# Worked Problems in Binding a Helical Face with a Small Binder

The target is a YCII-related domain-containing protein from Ktedonobacteria, and the sequence shown may be one domain of it. The binder is a 91-residue minibinder. The site poses a mixed chemical problem: small and greasy residues lie among glutamines, asparagines and histidines, with a flexible-looking loop alongside. A binder must fill the greasy parts without stranding the polar ones. Each problem below changes the current lead, meaning the best design so far, and asks how the change fares. Structures and outcomes alike are computed predictions; nothing here has been measured.

Target sequence: MLFAFFYTPGPNWLPGKSVNEQPLQHHVGYMLQQHAQGKVAIAGPLVDNAGGLNVFRTETLEEAQAIMAHDPAITQGVCVGEIHPWFPLIIADLPDANNVPGA

Starting binder sequence: GEEKVSKEEFQELFSSGPQANSPALKYLHWLYFNDEDGESEFDKETAKKLKKSKLSAKQLDALFAEASEESDDMEEVAEIFKEAVEEALNQ

Here is the predicted structure of the unmutated complex.
């Protein structure tokens, strides 16, 4: 199943700073671990500094909720997270997706 | 002094080859070069060795994940990662 994770600024987000200036280093490491486990379909920051968008592939909603509950972006209060089950009605070729499709 | 990798030279590291589309390298590229005065911690010698190596994107991502647990300071994490990459290239 696919679940969309919407990240927005939380109580510990640094005001007036871009997303790459936020203390998200632990979150980035966490995301790389989830990616290595095959759980990440799409992930990246919103370039207007509004937050981030990740899509996870898990078997259950409970598993997706556990991923967010342990996410350092959420536990450290940098972001607030929202989970929605997502149906991939249209998936098109993306420039970066054609380079390394999980090879 | 050491010559540092330009924005375009750094981007080449994840544009093709074994490190293609590495999330760790793409994140560092964005971290280093998001503003006009940004500079990479990688020198040109390290970049050349990495580009010619068989070190994979997955191995780089694992090294970055380990570095991210060692410091609460983003700049220090990036330096720890660079040092780990240099060590891996010497094996």
């Amino acid at each position: 199943m696919l679940f969309a994770f919407f990240y927005t600024p939380g109580p510990n987000w640094l005001p007036g700073k871009s997303v790459n200036e936020q203390p998200l280093q632990h979150h980035v490491g966490y995301m790389l671990q989830q990616h290595a486990q095959g759980k990440v379909a799409i992930a990246g920051p919103l370039v207007d500094n509004a937050g981030g968008l990740n899509v996870f592939r898990t078997e259950t909603l409970e598993e997706a909720q556990a991923i967010m509950a342990h996410d350092p972006a959420i536990t450290q209060g940098v972001c607030v997270g929202e989970i929605h089950p997502w149906f991939p009605l249209i998936i098109a070729d993306l420039p970066d997706a054609n380079n390394v499709p999980g090879a | 002094g050491e010559e540092k990798v330009s924005k375009e030279e750094f981007q080449e590291l994840f544009s093709s080859g074994p490190q293609a589309n590495s999330p760790a390298l793409k994140y560092l590229h964005w971290l280093y070069f998001n503003d006009e005065d940004g500079e990479s911690e990688f020198d040109k010698e390290t970049a050349k060795k990495l580009k010619k190596s068989k070190l994979s994107a997955k191995q780089l991502d694992a090294l970055f994940a380990e570095a991210s647990e060692e410091s609460d300071d983003m700049e220090e994490v990036a330096e720890i990662f660079k040092e780990a990459v240099e060590e891996a290239l010497n094996q």

On the target, Val28, Gly29 and Leu32 form the greasy centre. Gln25, His26 and Gln33 bring polarity, Asn20 marks one edge, and the loop from Ala97 to Ala103 marks another.

## Helix 2 at the Asn20 edge, and the loop after helix 4

Problem: Binder residue 30 sits on helix 2. The first candidate carries Trp30→Ser, trading a large aromatic side chain for a small polar one. Does the interface suffer?

Solution: The substitution is predicted to be helpful, and it enters the current lead. Trp30 packs against the target's Val19, Asn20 and Pro45, and its backbone hydrogen-bonds to Asn20. Ser30 only grazes Asn20 and Val100. Elsewhere, binder Tyr27 gains packing on Gln25, Ala65 gains packing on Gln33, and Asn34 gains a hydrogen bond to Ser18, while Leu31 loses Asn20. A plausible inference is that removing the bulky ring lets its neighbours settle closer.

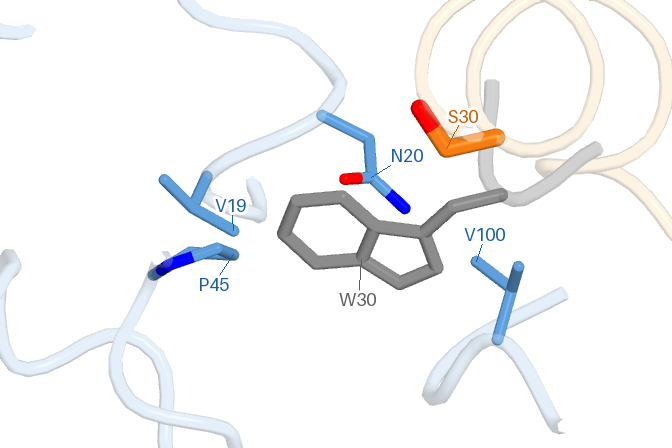
Trp30→Ser, with the old side chain in gray, the new one in orange, and the target's Val19, Asn20, Pro45 and Val100 in blue. In every panel, a dashed line is a polar contact in that particular model; only those that persist from model to model count as bonds in the text.

Problem: A candidate combines Phe33→Leu, on helix 2, with Asp72→Gly, in the loop after helix 4. One loses an aromatic ring, the other an acidic side chain. Can the lead absorb both?

Solution: The pair is predicted to be very harmful, so the current lead stands. In the lead, Phe33 lightly touches the target's Gly102 and Ala103, while Asp72 packs on His26 and hydrogen-bonds to Gln25 through its backbone. The model cannot place the new complex dependably, so there are no new contacts to compare. Nor can the blame be divided between the two substitutions.

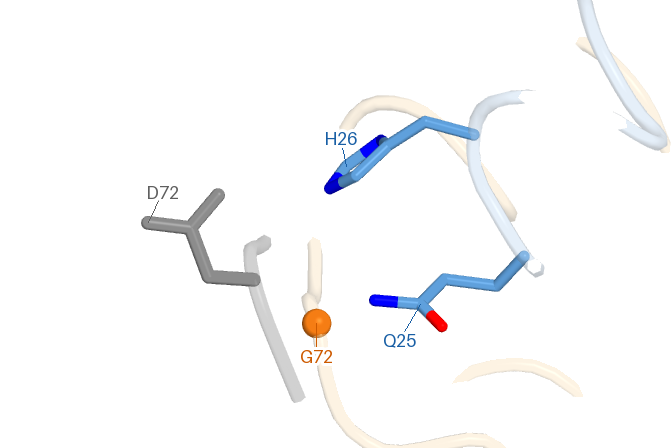
Asp72→Gly, drawn with the target's Gln25 and His26.

## The central face around Val28 and Leu32

Problem: Binder residue 61 lies on helix 4. Asp61→Glu keeps the negative charge and lengthens the side chain slightly. Is charge alone enough?

Solution: This substitution is predicted to be very harmful and is dropped. Asp61 packs on the target's Leu32; with Glu61 the model no longer settles on a trustworthy arrangement. Since the charge is unchanged, the likely inference is that the extra length does not fit here.

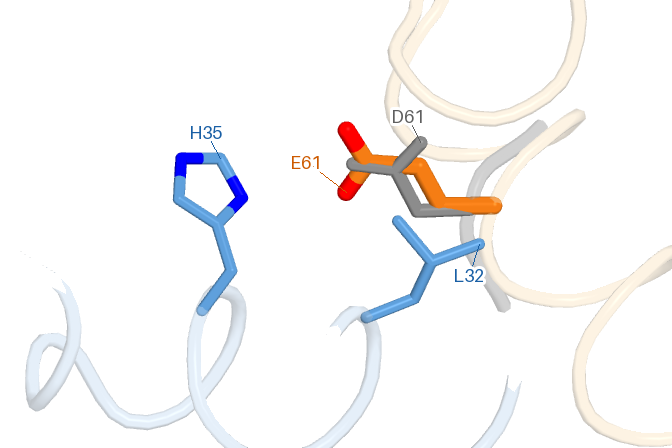
Asp61→Glu, drawn with the target's Leu32 and His35.

Problem: Tyr27→Phe, on helix 2, removes a single hydroxyl group and keeps the ring. How much does that group matter?

Solution: The change is predicted to be harmful, and Tyr27 stays. Tyr27 packs on the target's Gln25 and Val28, whereas Phe27 keeps only Val28. Binder Phe14 loses Asn98 as Gln11 gains it, Asn34 loses packing on Asn20, and Ala65 loses Gly29. The polar hydroxyl probably suits the neighbourhood of polar Gln25 better than a bare ring does.

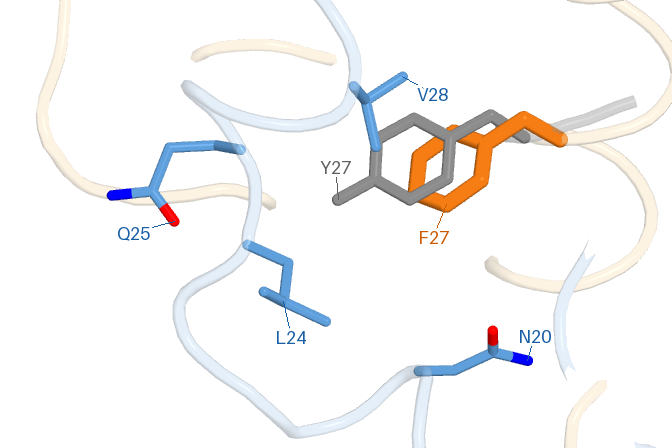
Tyr27→Phe, drawn with the target's Asn20, Leu24, Gln25 and Val28.

Problem: Phe64→Leu, on helix 4, stays greasy but gives up the aromatic ring. Is any hydrophobic side chain good enough?

Solution: It is predicted to be harmful, so the lead keeps Phe64. The phenylalanine packs on the target's Val28 and Leu32, while the leucine reaches only Leu32. Binder Tyr27 also loses Gln25, and Asp72 loses its packing on His26. The smaller side chain probably covers too little of the greasy centre.

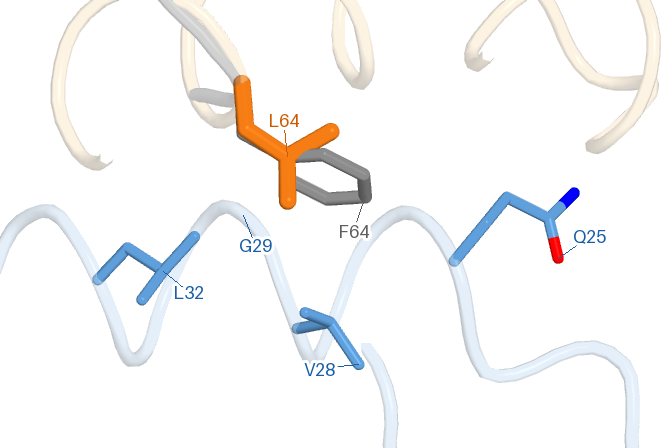
Phe64→Leu, drawn with the target's Gln25, Val28, Gly29 and Leu32.

## From the Asn20 edge to His26 and Pro72

Problem: A candidate joins Asn34→Arg, near the end of helix 2, with Glu69→Trp, on helix 4. One adds positive charge; the other swaps negative charge for a large aromatic. What does the pair do?

Solution: Together they are predicted to be helpful, and both join the current lead. Asn34 hydrogen-bonds to the target's Ser18 and Asn20 and packs on Asn20; Arg34 makes only light contact with Asn20 and Glu21. Glu69 hydrogen-bonds to Gln33, while Trp69 packs on His26 and Pro72. Ser30 regains a backbone hydrogen bond to Asn20, though Tyr27 loses Gln25 and Asp72 loses its packing on His26. The broad aromatic surface of Trp69 may suit His26 and Pro72, but no candidate separates the two effects.

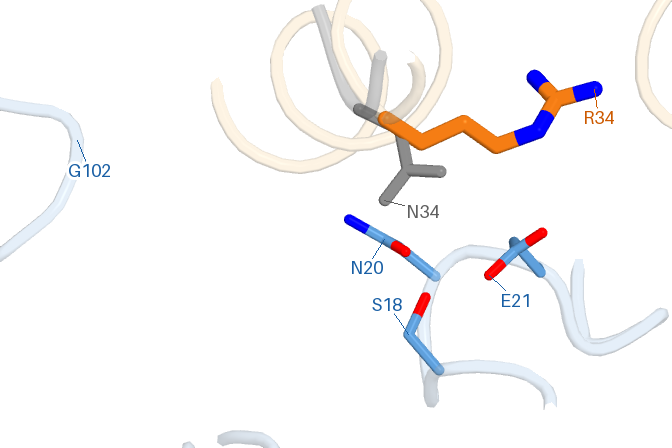
Asn34→Arg, drawn with the target's Ser18, Asn20, Glu21 and Gly102.

Problem: On helix 4, Asp61→Glu/Phe64→Val lengthens an acid and shrinks an aromatic at once. Does the newer lead tolerate this?

Solution: The combination is predicted to be very harmful, and the lead is unchanged. Asp61 packs on the target's Leu32, and Phe64 on Val28, Gly29 and Leu32; the altered complex has no reliable placement. Asp61→Glu alone was already very harmful in an earlier lead, so the share due to Val64 stays unknown.

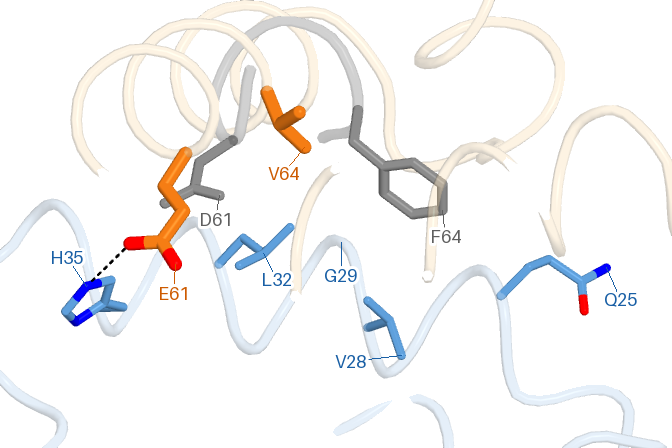
Phe64→Val and Asp61→Glu, drawn with the target's Gln25, Val28, Gly29, Leu32 and His35.

## The Ala97–Ala103 loop and the Leu32 pocket

Problem: Lys26→Arg, on helix 2, keeps the positive charge but changes the side chain's shape and size. Are the two interchangeable?

Solution: Not according to the model: the substitution is predicted to be harmful, and Lys26 remains. Lysine lightly touches the target's Val100, while arginine shifts that light touch to Ala97. With charge conserved, the bulkier head group of arginine is a reasonable suspect.

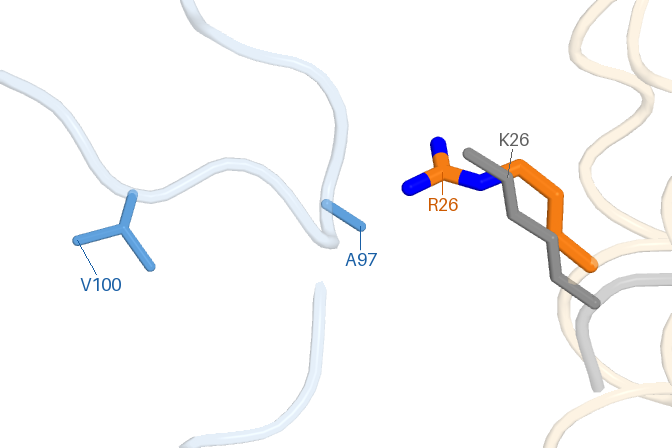
Lys26→Arg, drawn with the target's Ala97 and Val100.

Problem: Ser15→Gly, on helix 1, strips away a small polar side chain. Does the interface notice?

Solution: The substitution is predicted to be neutral, and the lead keeps Ser15. Both residues make only slight contact with the target's Asn98. So small a contact gives the side chain little to contribute.

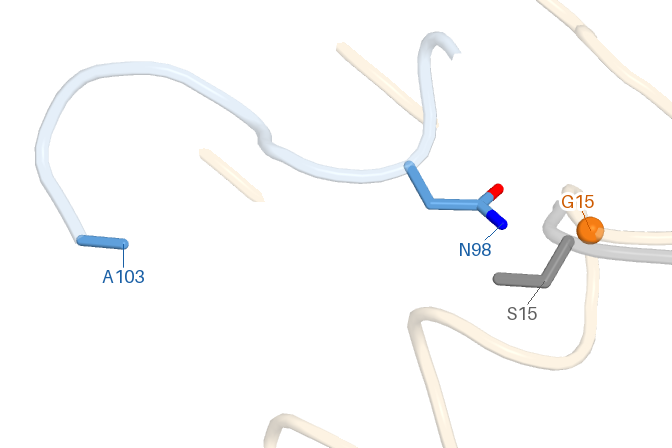
Ser15→Gly, drawn with the target's Asn98 and Ala103.

Problem: Ala24→Phe, on helix 2, puts a large ring where a methyl group was. Can extra greasy surface help?

Solution: It is predicted to be very harmful, and Ala24 stays. Alanine just brushes the target's Leu32; with phenylalanine, no dependable complex emerges. The ring is probably too large for the space available.

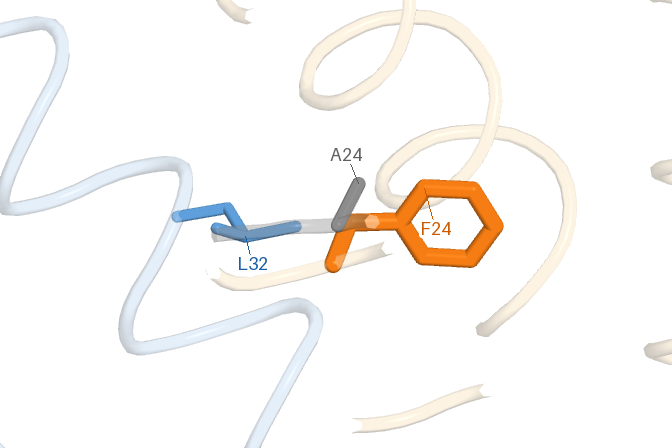
Ala24→Phe, drawn with the target's Leu32.

## Helix 4 and the start of helix 5

Problem: A candidate pairs Arg34→Asp, reversing a charge on helix 2, with Ala65→Lys, placing a long charged side chain on helix 4. How does the interface respond?

Solution: The pair is predicted to be harmful and is not carried forward. Arg34 lightly meets the target's Asn20 and Glu21; Asp34 lightly meets Ser18 and Asn20. Residue 65 packs on Gly29 and Gln33 either way. The whole binder shifts, however: Ser30 gains a hydrogen bond to Asn20 and Leu31 packs there, while Met74 loses Gln22 and Pro23. Lys65 may need more room than Ala65, but the two substitutions cannot be told apart.

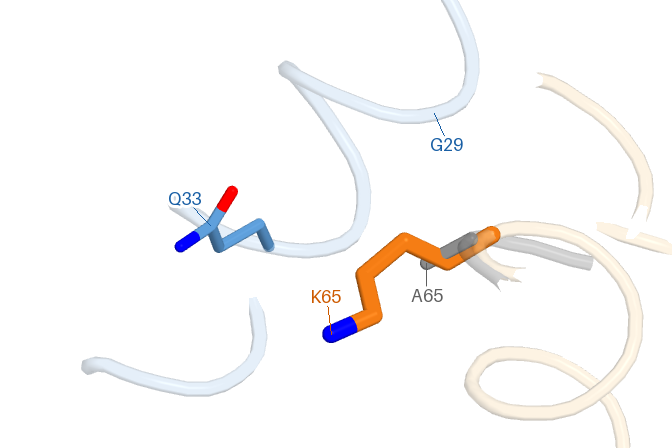
Ala65→Lys, drawn with the target's Gly29 and Gln33.

Problem: Asp61→Leu, on helix 4, replaces the acid with a greasy side chain of similar size. Since the target's Leu32 is close by, is this a natural match?

Solution: It is predicted to be very harmful, and Asp61 stays. Aspartate packs on Leu32, yet the leucine variant yields no placement worth trusting. Here the negative charge is what disappears, so charge as well as length seems to matter at this position.

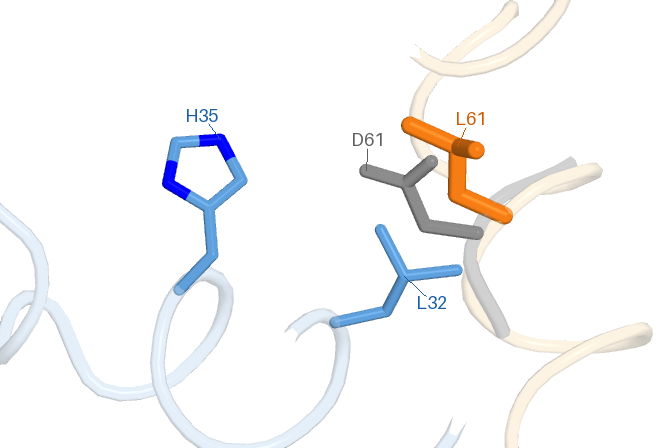
Asp61→Leu, drawn with the target's Leu32 and His35.

Problem: Met74→Pro, at the start of helix 5, exchanges a long flexible side chain for a compact rigid one. What is the cost?

Solution: The substitution is predicted to be neutral, so the lead keeps Met74. Methionine packs on the target's Glu21, Gln22, Pro23 and Gln25, and proline retains only Gln25. The contacts alone would suggest a loss, and they do not explain why none is predicted.

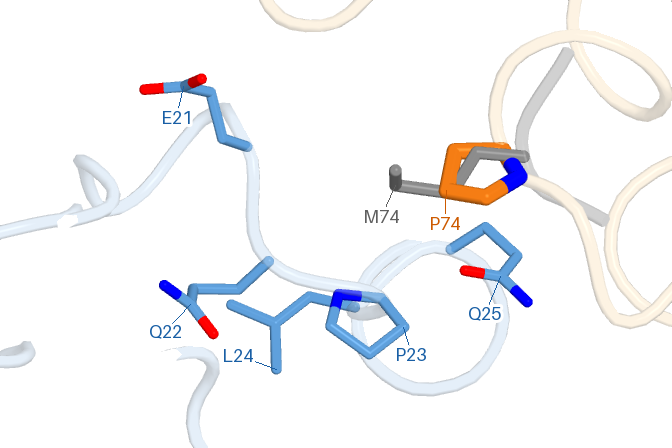
Met74→Pro, drawn with the target's Glu21, Gln22, Pro23, Leu24 and Gln25.

## The loop near Gln25 and His26

Problem: Asp72→Ser, in the loop after helix 4, retains a small polar side chain but removes its charge. Is polarity sufficient?

Solution: The change is predicted to be harmful, and Asp72 remains. Either residue hydrogen-bonds to the target's Gln25 through its backbone, so the listed contacts do not account for the drop. Loss of the negative charge is a possible cause.

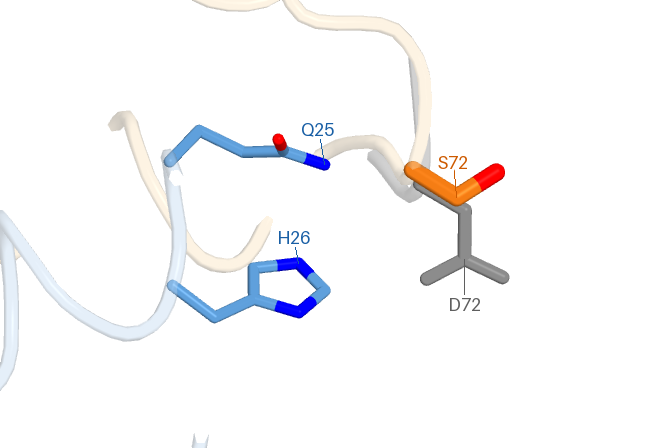
Asp72→Ser, drawn with the target's Gln25 and His26.

Problem: Arg34→His/Ser71→Gln changes helix 2 and the loop after helix 4 together. One swaps a basic side chain for a ring; the other lengthens a polar one. Is either region forgiving?

Solution: The pair is predicted to be harmful, leaving the lead as it was. Arg34 lightly touches the target's Asn20 and Glu21, while His34 lightly touches Ser18 and Asn20. The backbone of Ser71 hydrogen-bonds to His26; that of Gln71 reaches both Gln25 and His26. Against that gain, Ala65 loses Gln33, and Met74 loses Gln22 and Pro23. Those losses may outweigh it, but neither substitution can be singled out.

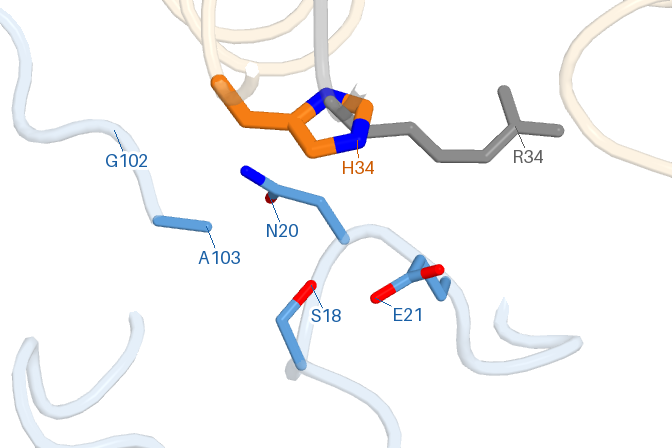
Arg34→His, drawn with the target's Ser18, Asn20, Glu21, Gly102 and Ala103.

Problem: Ser68→Leu, on helix 4, replaces a small polar side chain with a larger greasy one. Does new hydrophobic contact pay off?

Solution: It is predicted to be very harmful, and Ser68 is kept. The serine's backbone hydrogen-bonds to the target's His26. Leu68 instead packs on Gln25 and Val28, but Phe64 loses Val28, and Ala65 trades Gly29 and Gln33 for Leu32. New hydrogen bonds from Ser71's backbone to Gln25 and from Asp72 to His26 do not rescue it. The larger side chain probably crowds out better-placed neighbours.

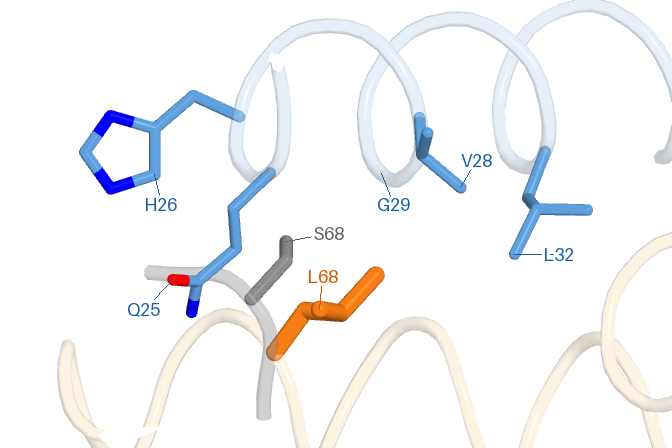
Ser68→Leu, drawn with the target's Gln25, His26, Val28, Gly29 and Leu32.

## Helix 2 and the outer contacts

Problem: Tyr27→Lys, on helix 2, replaces an aromatic ring with a flexible, positively charged chain. Can lysine do the tyrosine's job?

Solution: The substitution is predicted to be very harmful, and Tyr27 stays. Tyrosine packs on the target's Val28; the lysine variant has no binding arrangement the model trusts. A charged group is a poor partner for greasy Val28.

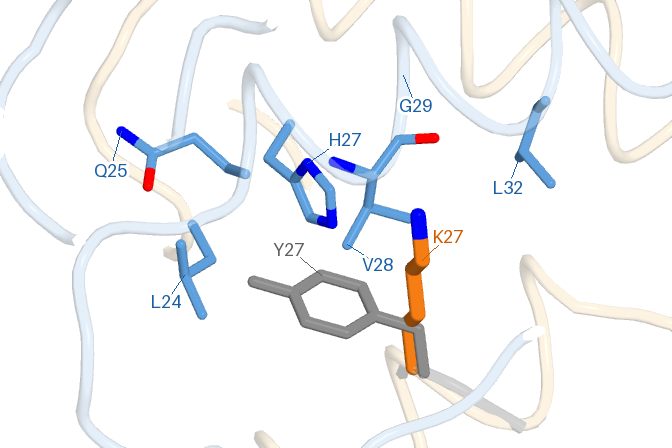
Tyr27→Lys, laid onto the earlier design's pose, with the target's Leu24, Gln25, His27, Val28, Gly29 and Leu32.

Problem: Leu28→Ile, on helix 2, merely moves a branch in a greasy side chain. Can so small a change register?

Solution: It is predicted to be helpful, and Ile28 joins the current lead. Neither side chain holds a steady contact with the target, so any effect is indirect. Binder Tyr27 does regain packing on Gln25, perhaps through a subtle change in helix packing, but the contacts do not settle the cause.

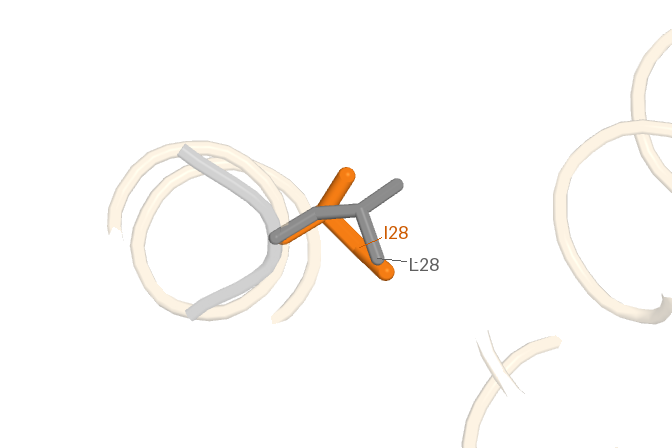
Leu28→Ile, with no target residue close enough to be drawn.

Problem: Ser15→Tyr/Asp72→Leu puts a large aromatic on helix 1 and a greasy side chain in the loop after helix 4. Do these bulkier residues find partners?

Solution: The pair is predicted to be very harmful, and the lead stands. Ser15's slight contact with the target's Asn98 vanishes with Tyr15. Asp72's backbone hydrogen bond to Gln25 gives way to a faint touch of Gln25 and His26 by Leu72. Binder Gln11 and Phe14 lose Asn98, and Lys26 loses Val100. Added bulk may disturb the loop contacts, though the two effects cannot be separated.

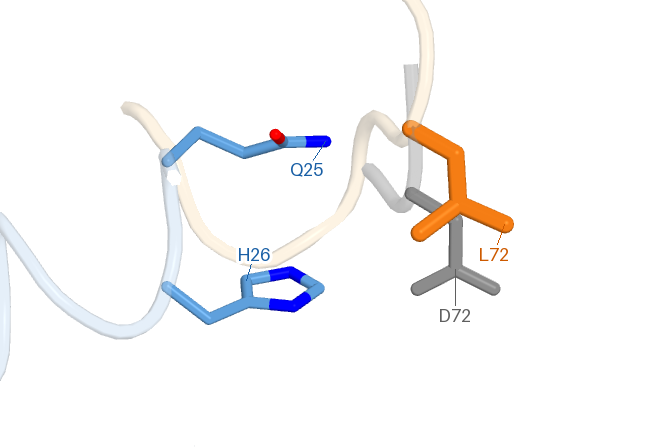
Asp72→Leu, drawn with the target's Gln25 and His26.

## What this target wants from a binder

The overall best design carries Trp30→Ser, Asn34→Arg, Glu69→Trp and Leu28→Ile, and is predicted to be far better than the start.

Best binder sequence: GEEKVSKEEFQELFSSGPQANSPALKYIHSLYFRDEDGESEFDKETAKKLKKSKLSAKQLDALFAEASWESDDMEEVAEIFKEAVEEALNQ

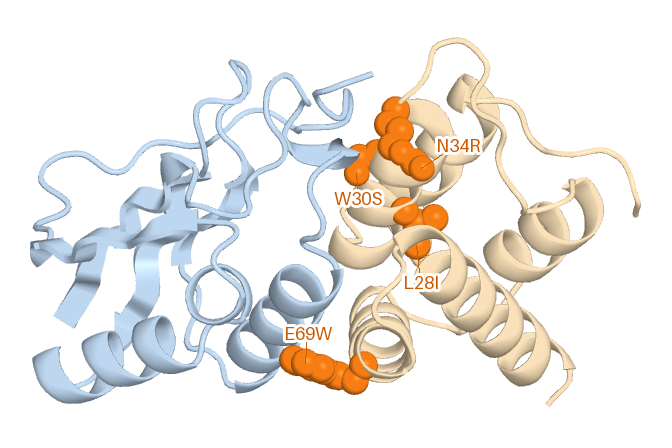
The whole final complex, with the target in pale blue, the binder in pale orange, and the side chains that differ from the start as orange spheres.

The predictions favor aromatic residues over the greasy centre: Phe64 against the target's Val28, Gly29 and Leu32, and Tyr27 against Val28 and Gln25. At 27, losing the hydroxyl is harmful and substituting lysine is worse. At 64, leucine falls short; valine was tried only beside a damaging change.

Close packing also calls for restraint. Asp61 tolerates neither a longer acid nor a greasy replacement. Ala24 and Ser68 favor staying small, since a bulky greasy residue at either is very harmful. Ala65 suits its tight place by Gly29 and Gln33, though lysine there was tested only in a pair.

At the polar rim, the predictions favor Asp72: serine alone is harmful, and glycine and leucine fail in pairs. Lys26 is preferred to arginine beside the Ala97–Ala103 loop, where Gln11 and Phe14 also meet Asn98. Trp69 covers His26 and Pro72, but its benefit is tied to Arg34. Ser30 works better than tryptophan near Asn20.

Some positions are more forgiving: Ser15 accepts glycine, and Met74 accepts proline. The broad advice is to keep aromatics over the centre, small residues where the helices crowd together, and the acids at 61 and 72, and to avoid adding bulk just because a greasy neighbour is near.